Minibinder design against a response regulatory domain

The target is a response regulatory domain-containing protein from the Bacteroidota/Chlorobiota group. Its site combines helix surfaces and neighboring loops, with hydrophobic side chains lying beside charged ones.

Target sequence: MEEGKGLKILLVENDELNIKFVKIVLDRLGHNTDIATNGLVGVDLFKKNDYDLVLMDLEMPELNGIDATLQIREHENKNKLSRVKIIAVTAYAMDTDRQSCFDAGMNDFLAKPFLVEELIELINKHFYDSNEFISNILVNNN

The starting design is a 65-residue minibinder: DIEELYENFIMFMSVFRRFRDDPEDLREIFEILEERLEREIPETGDEEAREILEMLRELFAELSR

Modelled complex:
Amino acid sequence: MEEGKGLKILLVENDELNIKFVKIVLDRLGHNTDIATNGLVGVDLFKKNDYDLVLMDLEMPELNGIDATLQIREHENKNKLSRVKIIAVTAYAMDTDRQSCFDAGMNDFLAKPFLVEELIELINKHFYDSNEFISNILVNNN
Amino acid sequence: DIEELYENFIMFMSVFRRFRDDPEDLREIFEILEERLEREIPETGDEEAREILEMLRELFAELSR
Repeated sequence: MEEGKGLKILLVENDELNIKFVKIVLDRLGHNTDIATNGLVGVDLFKKNDYDLVLMDLEMPELNGIDATLQIREHENKNKLSRVKIIAVTAYAMDTDRQSCFDAGMNDFLAKPFLVEELIELINKHFYDSNEFISNILVNNN
Repeated sequence: DIEELYENFIMFMSVFRRFRDDPEDLREIFEILEERLEREIPETGDEEAREILEMLRELFAELSR
């Protein structure tokens, strides 16, 4: 990923308020975010577009986040694509829930409720130089 | 569900603290959260939901000035 460029992000989340929380943060950080309101739409958008990051809510009624992740990984394997970074966003914070996310092929998770700084830190961890000076100037101005 | 409302409020406070200098998008979030809290209070009589709603309104009034 080129330094200083906004990411193309797919947010898969069914709750309007949670969507707005995350989208405001990502937009203000200079990212471009597409919204899928369920796992089926999420998988469909992933197949049609190129994304740097997927933020995947686990608790969705039609296709849950674990199953959506499995479908994304299958699509990538079948088509010889690089693996997208997938971060689970979930109220489930127990160790067994984390392991299920990693077993499905997710790269990290973010427990709800979360602070804006936690979301920023996770993105920086996966996409940007860990140089604290650059991160503090460009993306986290606390 | 009061637990979900607490989660929403915590996340709102985080967004509010970080982005209060440019409040347009915060109004939309405030209105959704306010509506959910107003709906919950009559059905449960939950004093904590009422206290959260009062704090939310005070914070947003400061932002609107």

All structures here are modeled, so every effect on binding is a prediction, not a measurement. Each round mutates the parent, meaning the best design so far, and is compared with it. Mutations are always in the binder, and target residues are identified as such.

1. The mutation p.Asn8Gln changes a first-helix residue that rests against target Leu17. The design ranks better and becomes the parent. Gln8 keeps that contact, reaches target Phe21 and hydrogen-bonds to target Asp15 and Asn18. One extra methylene probably brings the amide within range of these polar partners while covering more hydrophobic surface.

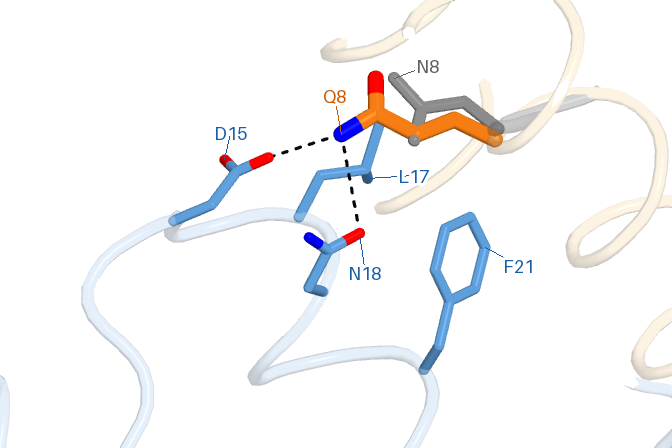
The p.Asn8Gln site with target Asp15, Leu17, Asn18 and Phe21, showing the old side chain in gray, the new one in orange and the target in blue. These views use one predicted model apiece and draw its polar contacts as dashes; only those that persist from model to model count as bonds in the text.

2. This round combines p.Met11Ile, p.Ser14Ile and p.Glu28Met. Met11 contacts target Phe21, Pro113 and Phe114; Ser14 touches target Leu115 and hydrogen-bonds to the target's Val116 backbone; Glu28 forms a salt bridge with target Lys20. The result ranks far worse. The binder cannot be placed reliably, so its contacts are unknown. Branched isoleucines may crowd the interface, and neither polar interaction is available to the replacements, but no single cause can be identified.

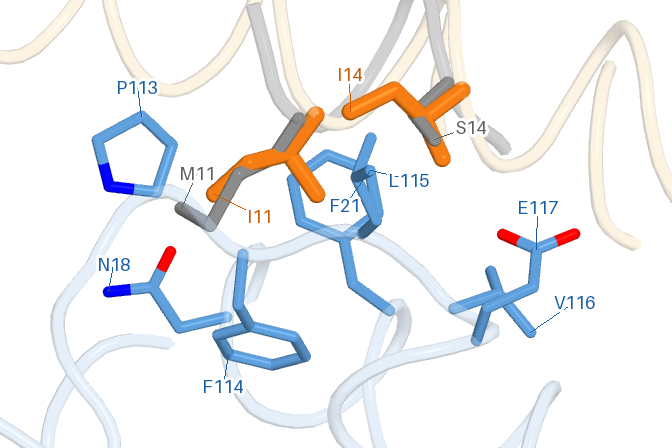
Mutations p.Met11Ile and p.Ser14Ile near target Phe21 and Pro113 through Glu117.

3. In the first helix, p.Glu4Arg reverses a negative charge lying near the target's similarly charged Asp15. The ranking is about the same, and the parent stays. Arg4 pairs with target Glu59, while binder Arg18 loses contact with target Val116. The better charge match may count for little at the edge of the interface.

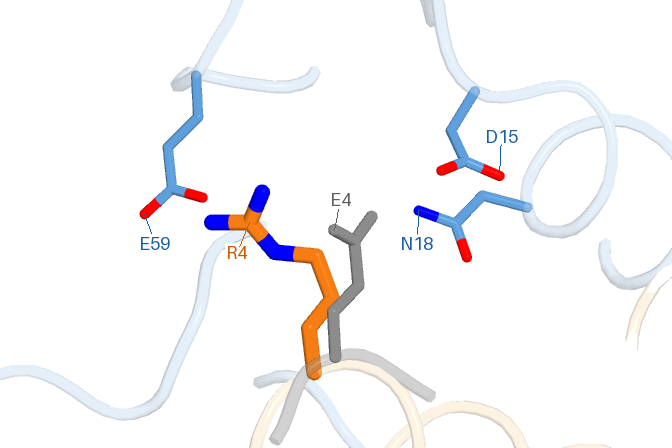
Mutation p.Glu4Arg with target Asp15, Asn18 and Glu59.

4. Next come p.Ile10Thr, p.Ile29Met and p.Arg36His. Ile10 touches target Pro113. In the second helix, Ile29 covers target Leu17, Lys20, Phe21 and Ile24, while Arg36 pairs with target Asp15 and touches Leu17. Together the mutations are expected to hurt greatly. Thr10 has no consistent contact, Met29 misses target Leu17, and His36 only grazes the surface, without the salt bridge. Binder Gln8 also loses target Asn18 and Phe21. These losses probably accumulate.

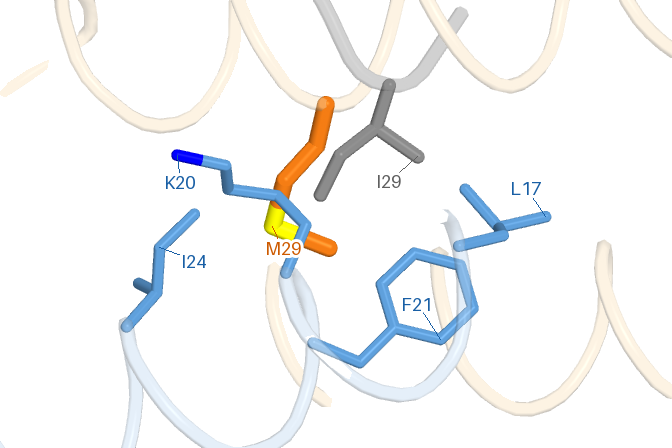
Mutation p.Ile29Met against target Leu17, Lys20, Phe21 and Ile24.

5. The pair p.Phe12Leu and p.Ile29Phe alters two residues that meet target Phe21, with Ile29 also touching target Leu17, Lys20 and Ile24. This design ranks far worse. Leu12 falls out of contact, Phe29 misses target Ile24, and several first-helix contacts disappear. Moving the aromatic ring from one helix to the other seems to spoil the fit around target Phe21.

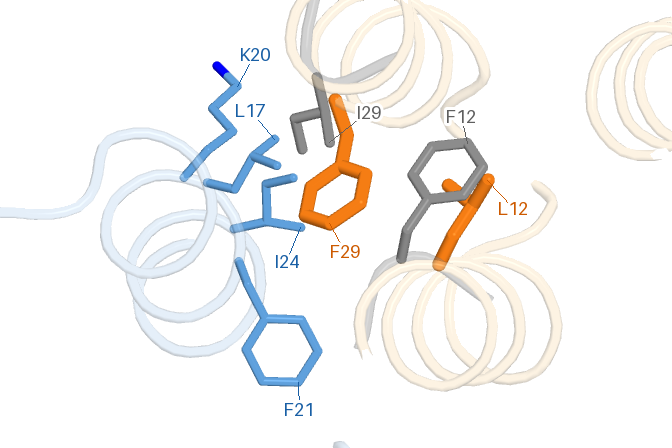
Mutations p.Phe12Leu and p.Ile29Phe around target Leu17, Lys20, Phe21 and Ile24.

6. Here p.Glu7Val replaces a residue lying against target Pro113, and p.Glu28Lys replaces the salt-bridge partner of target Lys20. The ranking hardly changes, so neither is kept. Val7 touches target Lys112 and Pro113, whereas Lys28 makes no lasting contact. The salt bridge appears dispensable, unless a gain from valine masks its loss.

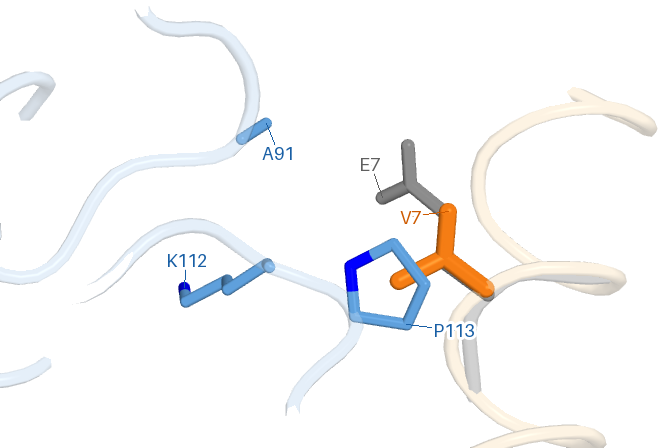
Mutation p.Glu7Val beside target Ala91, Lys112 and Pro113.

7. This round introduces p.Ser14Asn, p.Asp22Leu and p.Arg36Glu. Ser14 bonds to the target's Val116 backbone, Asp22 in the binder's loop pairs with target Arg28, and Arg36 pairs with target Asp15. The combination ranks worse. Asn14 bonds to the target's Phe114 backbone instead, and Leu22 and Glu36 have no stable contacts. Losing two salt bridges, and putting an acid where one faced an acid's partner site, need not be equally costly: the mutations are not tested separately, and any could contribute.

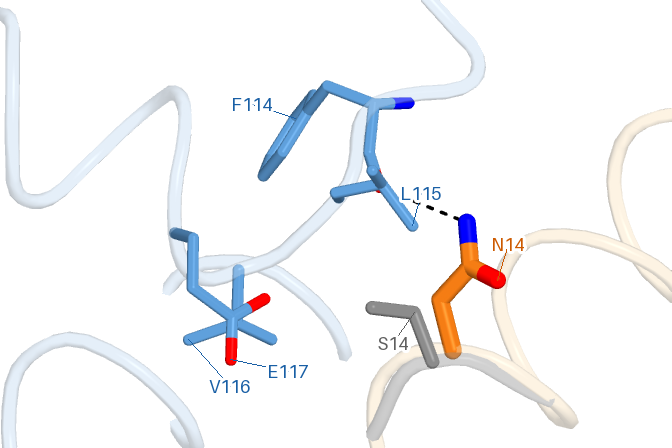
Mutation p.Ser14Asn alongside target Phe114, Leu115, Val116 and Glu117.

8. With p.Val15Met, a first-helix residue touching target Val116 becomes longer and more flexible. It is expected neither to help nor to hurt, and is dropped. Met15 contacts target Phe21 and Ile24 instead, while binder Phe19 loses target Ile24. Hydrophobic contact seems to be redistributed rather than added.

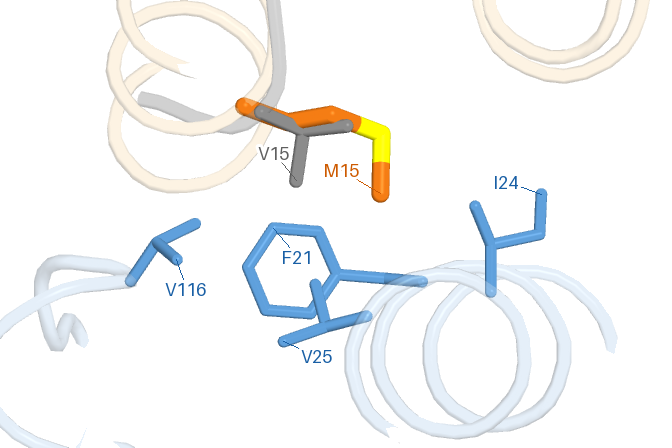
Mutation p.Val15Met among target Phe21, Ile24, Val25 and Val116.

9. The mutation p.Ile32Leu changes a second-helix residue lying across target Glu16, Leu17 and Lys20. The design ranks level with the parent, which stays. Leu32 touches the same three residues, suggesting that either branching pattern suits this surface.

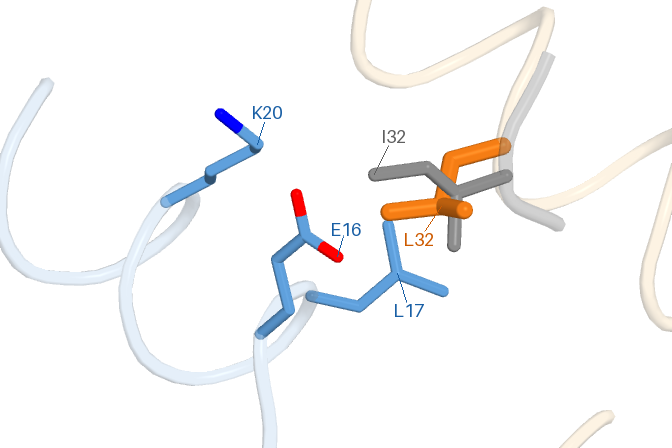
Mutation p.Ile32Leu facing target Glu16, Leu17 and Lys20.

10. An aromatic ring replaces the glutamate beside target Pro113 in p.Glu7Phe. The ranking is essentially unchanged, and the mutation is not kept. Phe7 spreads across target Ala91, Lys112 and Pro113. This patch may be too exposed for extra coverage to matter much.

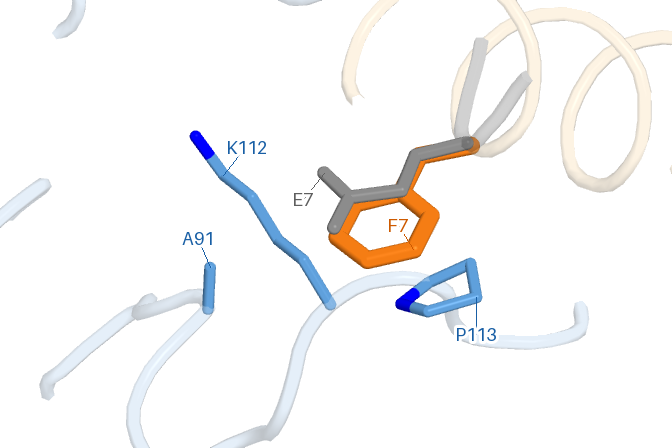
Mutation p.Glu7Phe with target Ala91, Lys112 and Pro113.

11. The first helix receives p.Glu3Gln, p.Glu4Arg and p.Met11Gln. Glu3 has no regular contact, Glu4 lies near target Asp15, and Met11 meets target Phe21, Pro113 and Phe114. The set is expected to help, and all three enter the parent. Gln11 retains methionine's contacts and adds a hydrogen bond to the target's Phe114 backbone; Gln3 and Arg4 make no consistent contact. An unbranched side chain with a polar tip plausibly suits this spot, and Arg4 alone was neutral in round 3. Still, Gln11 is not isolated, and the shift in charge could contribute.

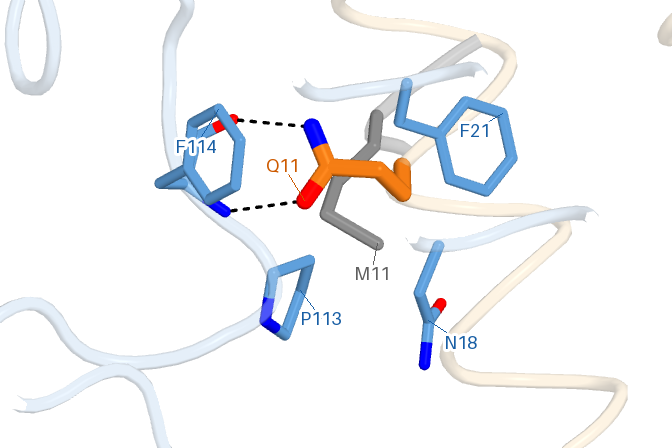
Mutation p.Met11Gln with target Asn18, Phe21, Pro113 and Phe114.

12. This round makes p.Ile10Val, p.Ser14Asn and p.Arg36Ala. The old residues contact target Pro113, the Leu115–Val116 segment, and Asp15 and Leu17, respectively. The design ranks worse. Val10 still touches target Pro113, Asn14 again bonds to the target's Phe114 backbone, and Ala36 is out of contact. As in round 7, the displaced hydrogen bond and the missing salt bridge to target Asp15 are suspects that cannot be separated.

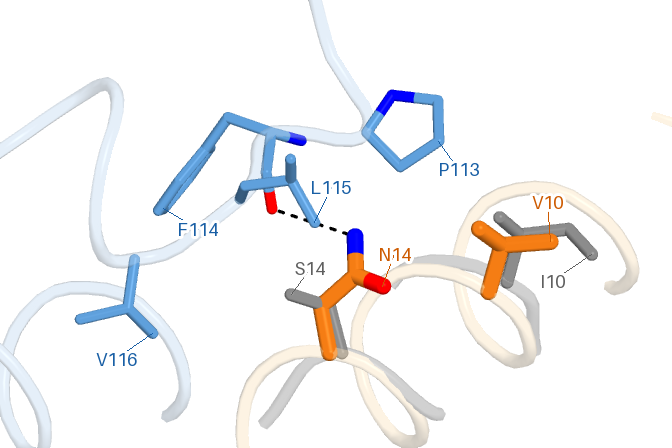
Mutations p.Ile10Val and p.Ser14Asn along target Pro113 through Val116.

13. The mutation p.Leu5Thr affects a first-helix residue with no persistent target contact. It is expected to hurt severely. Thr5 also stays off the target, so direct contacts do not explain the result. Elsewhere, binder Gln11 loses its backbone hydrogen bond, and binder Val15 and Phe19 lose target Ile24. Leucine may support the binder's own fold, which a smaller, polar residue less suited to helices could disturb.

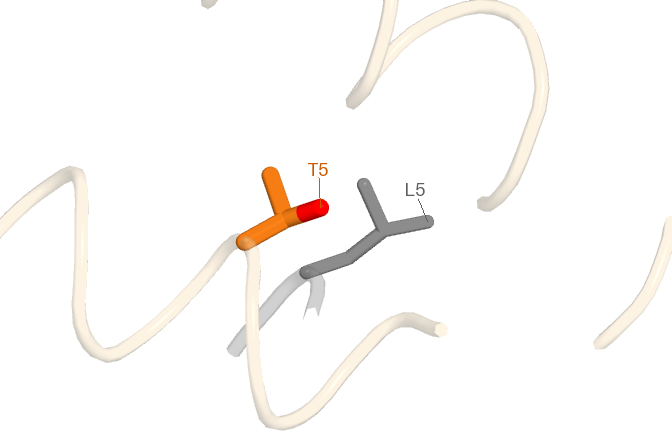
Mutation p.Leu5Thr, with no target residue near enough to be drawn.

14. The mutations are p.Phe19Tyr and p.Leu33Phe. Phe19, in the loop, covers target Ile24, Val25, Arg28 and Val116; Leu33, in the second helix, touches target Leu17. The pair ranks better and is carried forward. Both new residues keep the same partners, leaving the gain unexplained by contacts. The larger Phe33 may fill the space beside target Leu17 more fully, though neither mutation is tested alone.

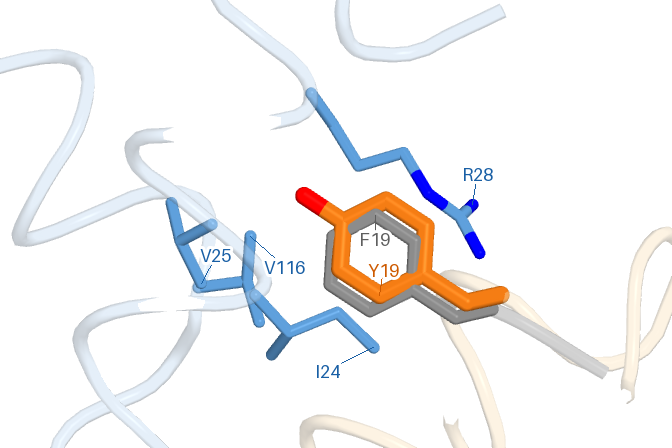
Mutation p.Phe19Tyr against target Ile24, Val25, Arg28 and Val116.

15. Here p.Tyr19Phe accompanies p.Ile29Phe. Tyr19 lies on target Ile24, Val25, Arg28 and Val116, and Ile29 on target Lys20, Phe21 and Ile24. The design ranks far worse. Phe19 loses target Ile24, while Phe29 touches only target Leu17 and Lys20. Earlier parents tolerate Phe19, and Phe29 also appears in round 5, so excess bulk at position 29 is the likelier cause.

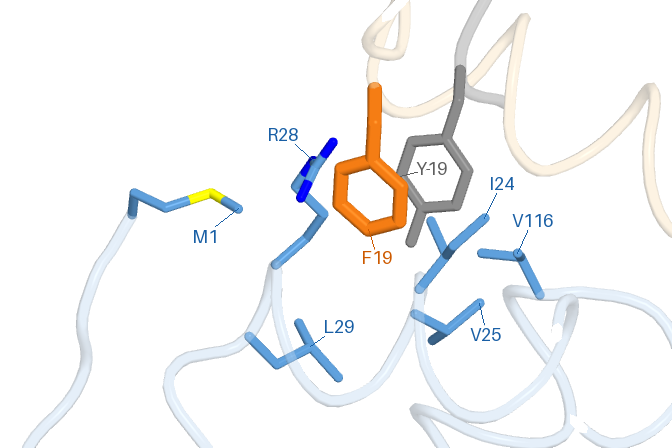
Mutation p.Tyr19Phe with target Ile24, Val25, Arg28, Leu29 and Val116.

16. This round joins p.Asp1Ser, p.Tyr19Phe and p.Asp25Gly. Asp1 has no regular target contact, Tyr19 covers target Ile24, Val25, Arg28 and Val116, and Asp25 touches target Ile24 and pairs with target Arg28. The combination is expected to help and becomes the parent. Ser1 stays off the target, Phe19 keeps all four contacts, and Gly25 only brushes target Ile24. Binder Asp21 now pairs with target Arg28. Glycine may let the loop settle differently, but no mutation can be credited individually; the tyrosine hydroxyl appears unnecessary.

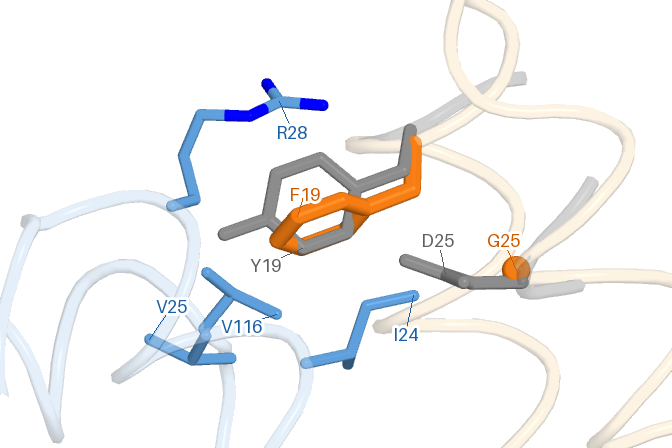
Mutations p.Tyr19Phe and p.Asp25Gly near target Ile24, Val25, Arg28 and Val116.

17. The mutation p.Glu7Lys reverses the charge of a residue touching target Lys112 and Pro113. The ranking is about the same, and the parent stays. Lys7 keeps target Pro113 and hydrogen-bonds to the target's Ala91 backbone. With valine and phenylalanine also tolerated, this position seems largely indifferent to side-chain chemistry.

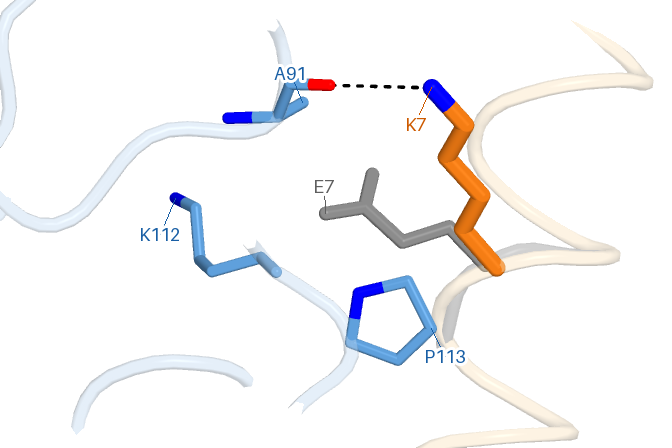
Mutation p.Glu7Lys beside target Ala91, Lys112 and Pro113.

The best design comes from round 16. It ranks far better than the start and has a confidently predicted interface. It carries p.Asp1Ser, p.Glu3Gln, p.Glu4Arg, p.Asn8Gln, p.Met11Gln, p.Asp25Gly and p.Leu33Phe.

Final sequence: SIQRLYEQFIQFMSVFRRFRDDPEGLREIFEIFEERLEREIPETGDEEAREILEMLRELFAELSR

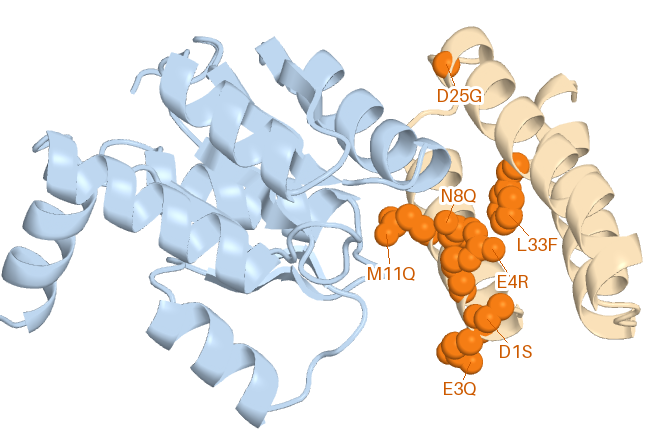
The final complex, with the target in pale blue, the binder in pale orange and side chains that differ from the start as orange spheres.

The predictions favor a binder that covers the target's hydrophobic surface at Leu17, Phe21, Ile24, Pro113 and Val116 while hydrogen-bonding along its borders. The clearest preference is binder Gln8, which both packs and bonds to target Asp15 and Asn18. Binder Gln11 and the small Ser14 bond to the target's loop backbone. The binder's hydrophobic contact comes from aromatic rings at 12, 19 and 33 and aliphatic side chains at 10, 15, 29 and 32. Charges complement the rim: binder Arg4 and Arg36 pair with target Asp15, binder Arg17 and Arg18 with target Glu117, and binder Asp21 with target Arg28.

Binder positions 7, 15 and 32 tolerate the substitutions tried, without predicted gain. The predictions argue against threonine in place of binder Leu5, even though it lies off the interface. They also favor keeping binder Ser14, Ile29 and Arg36, since every design replacing one ranks worse, although always alongside other mutations.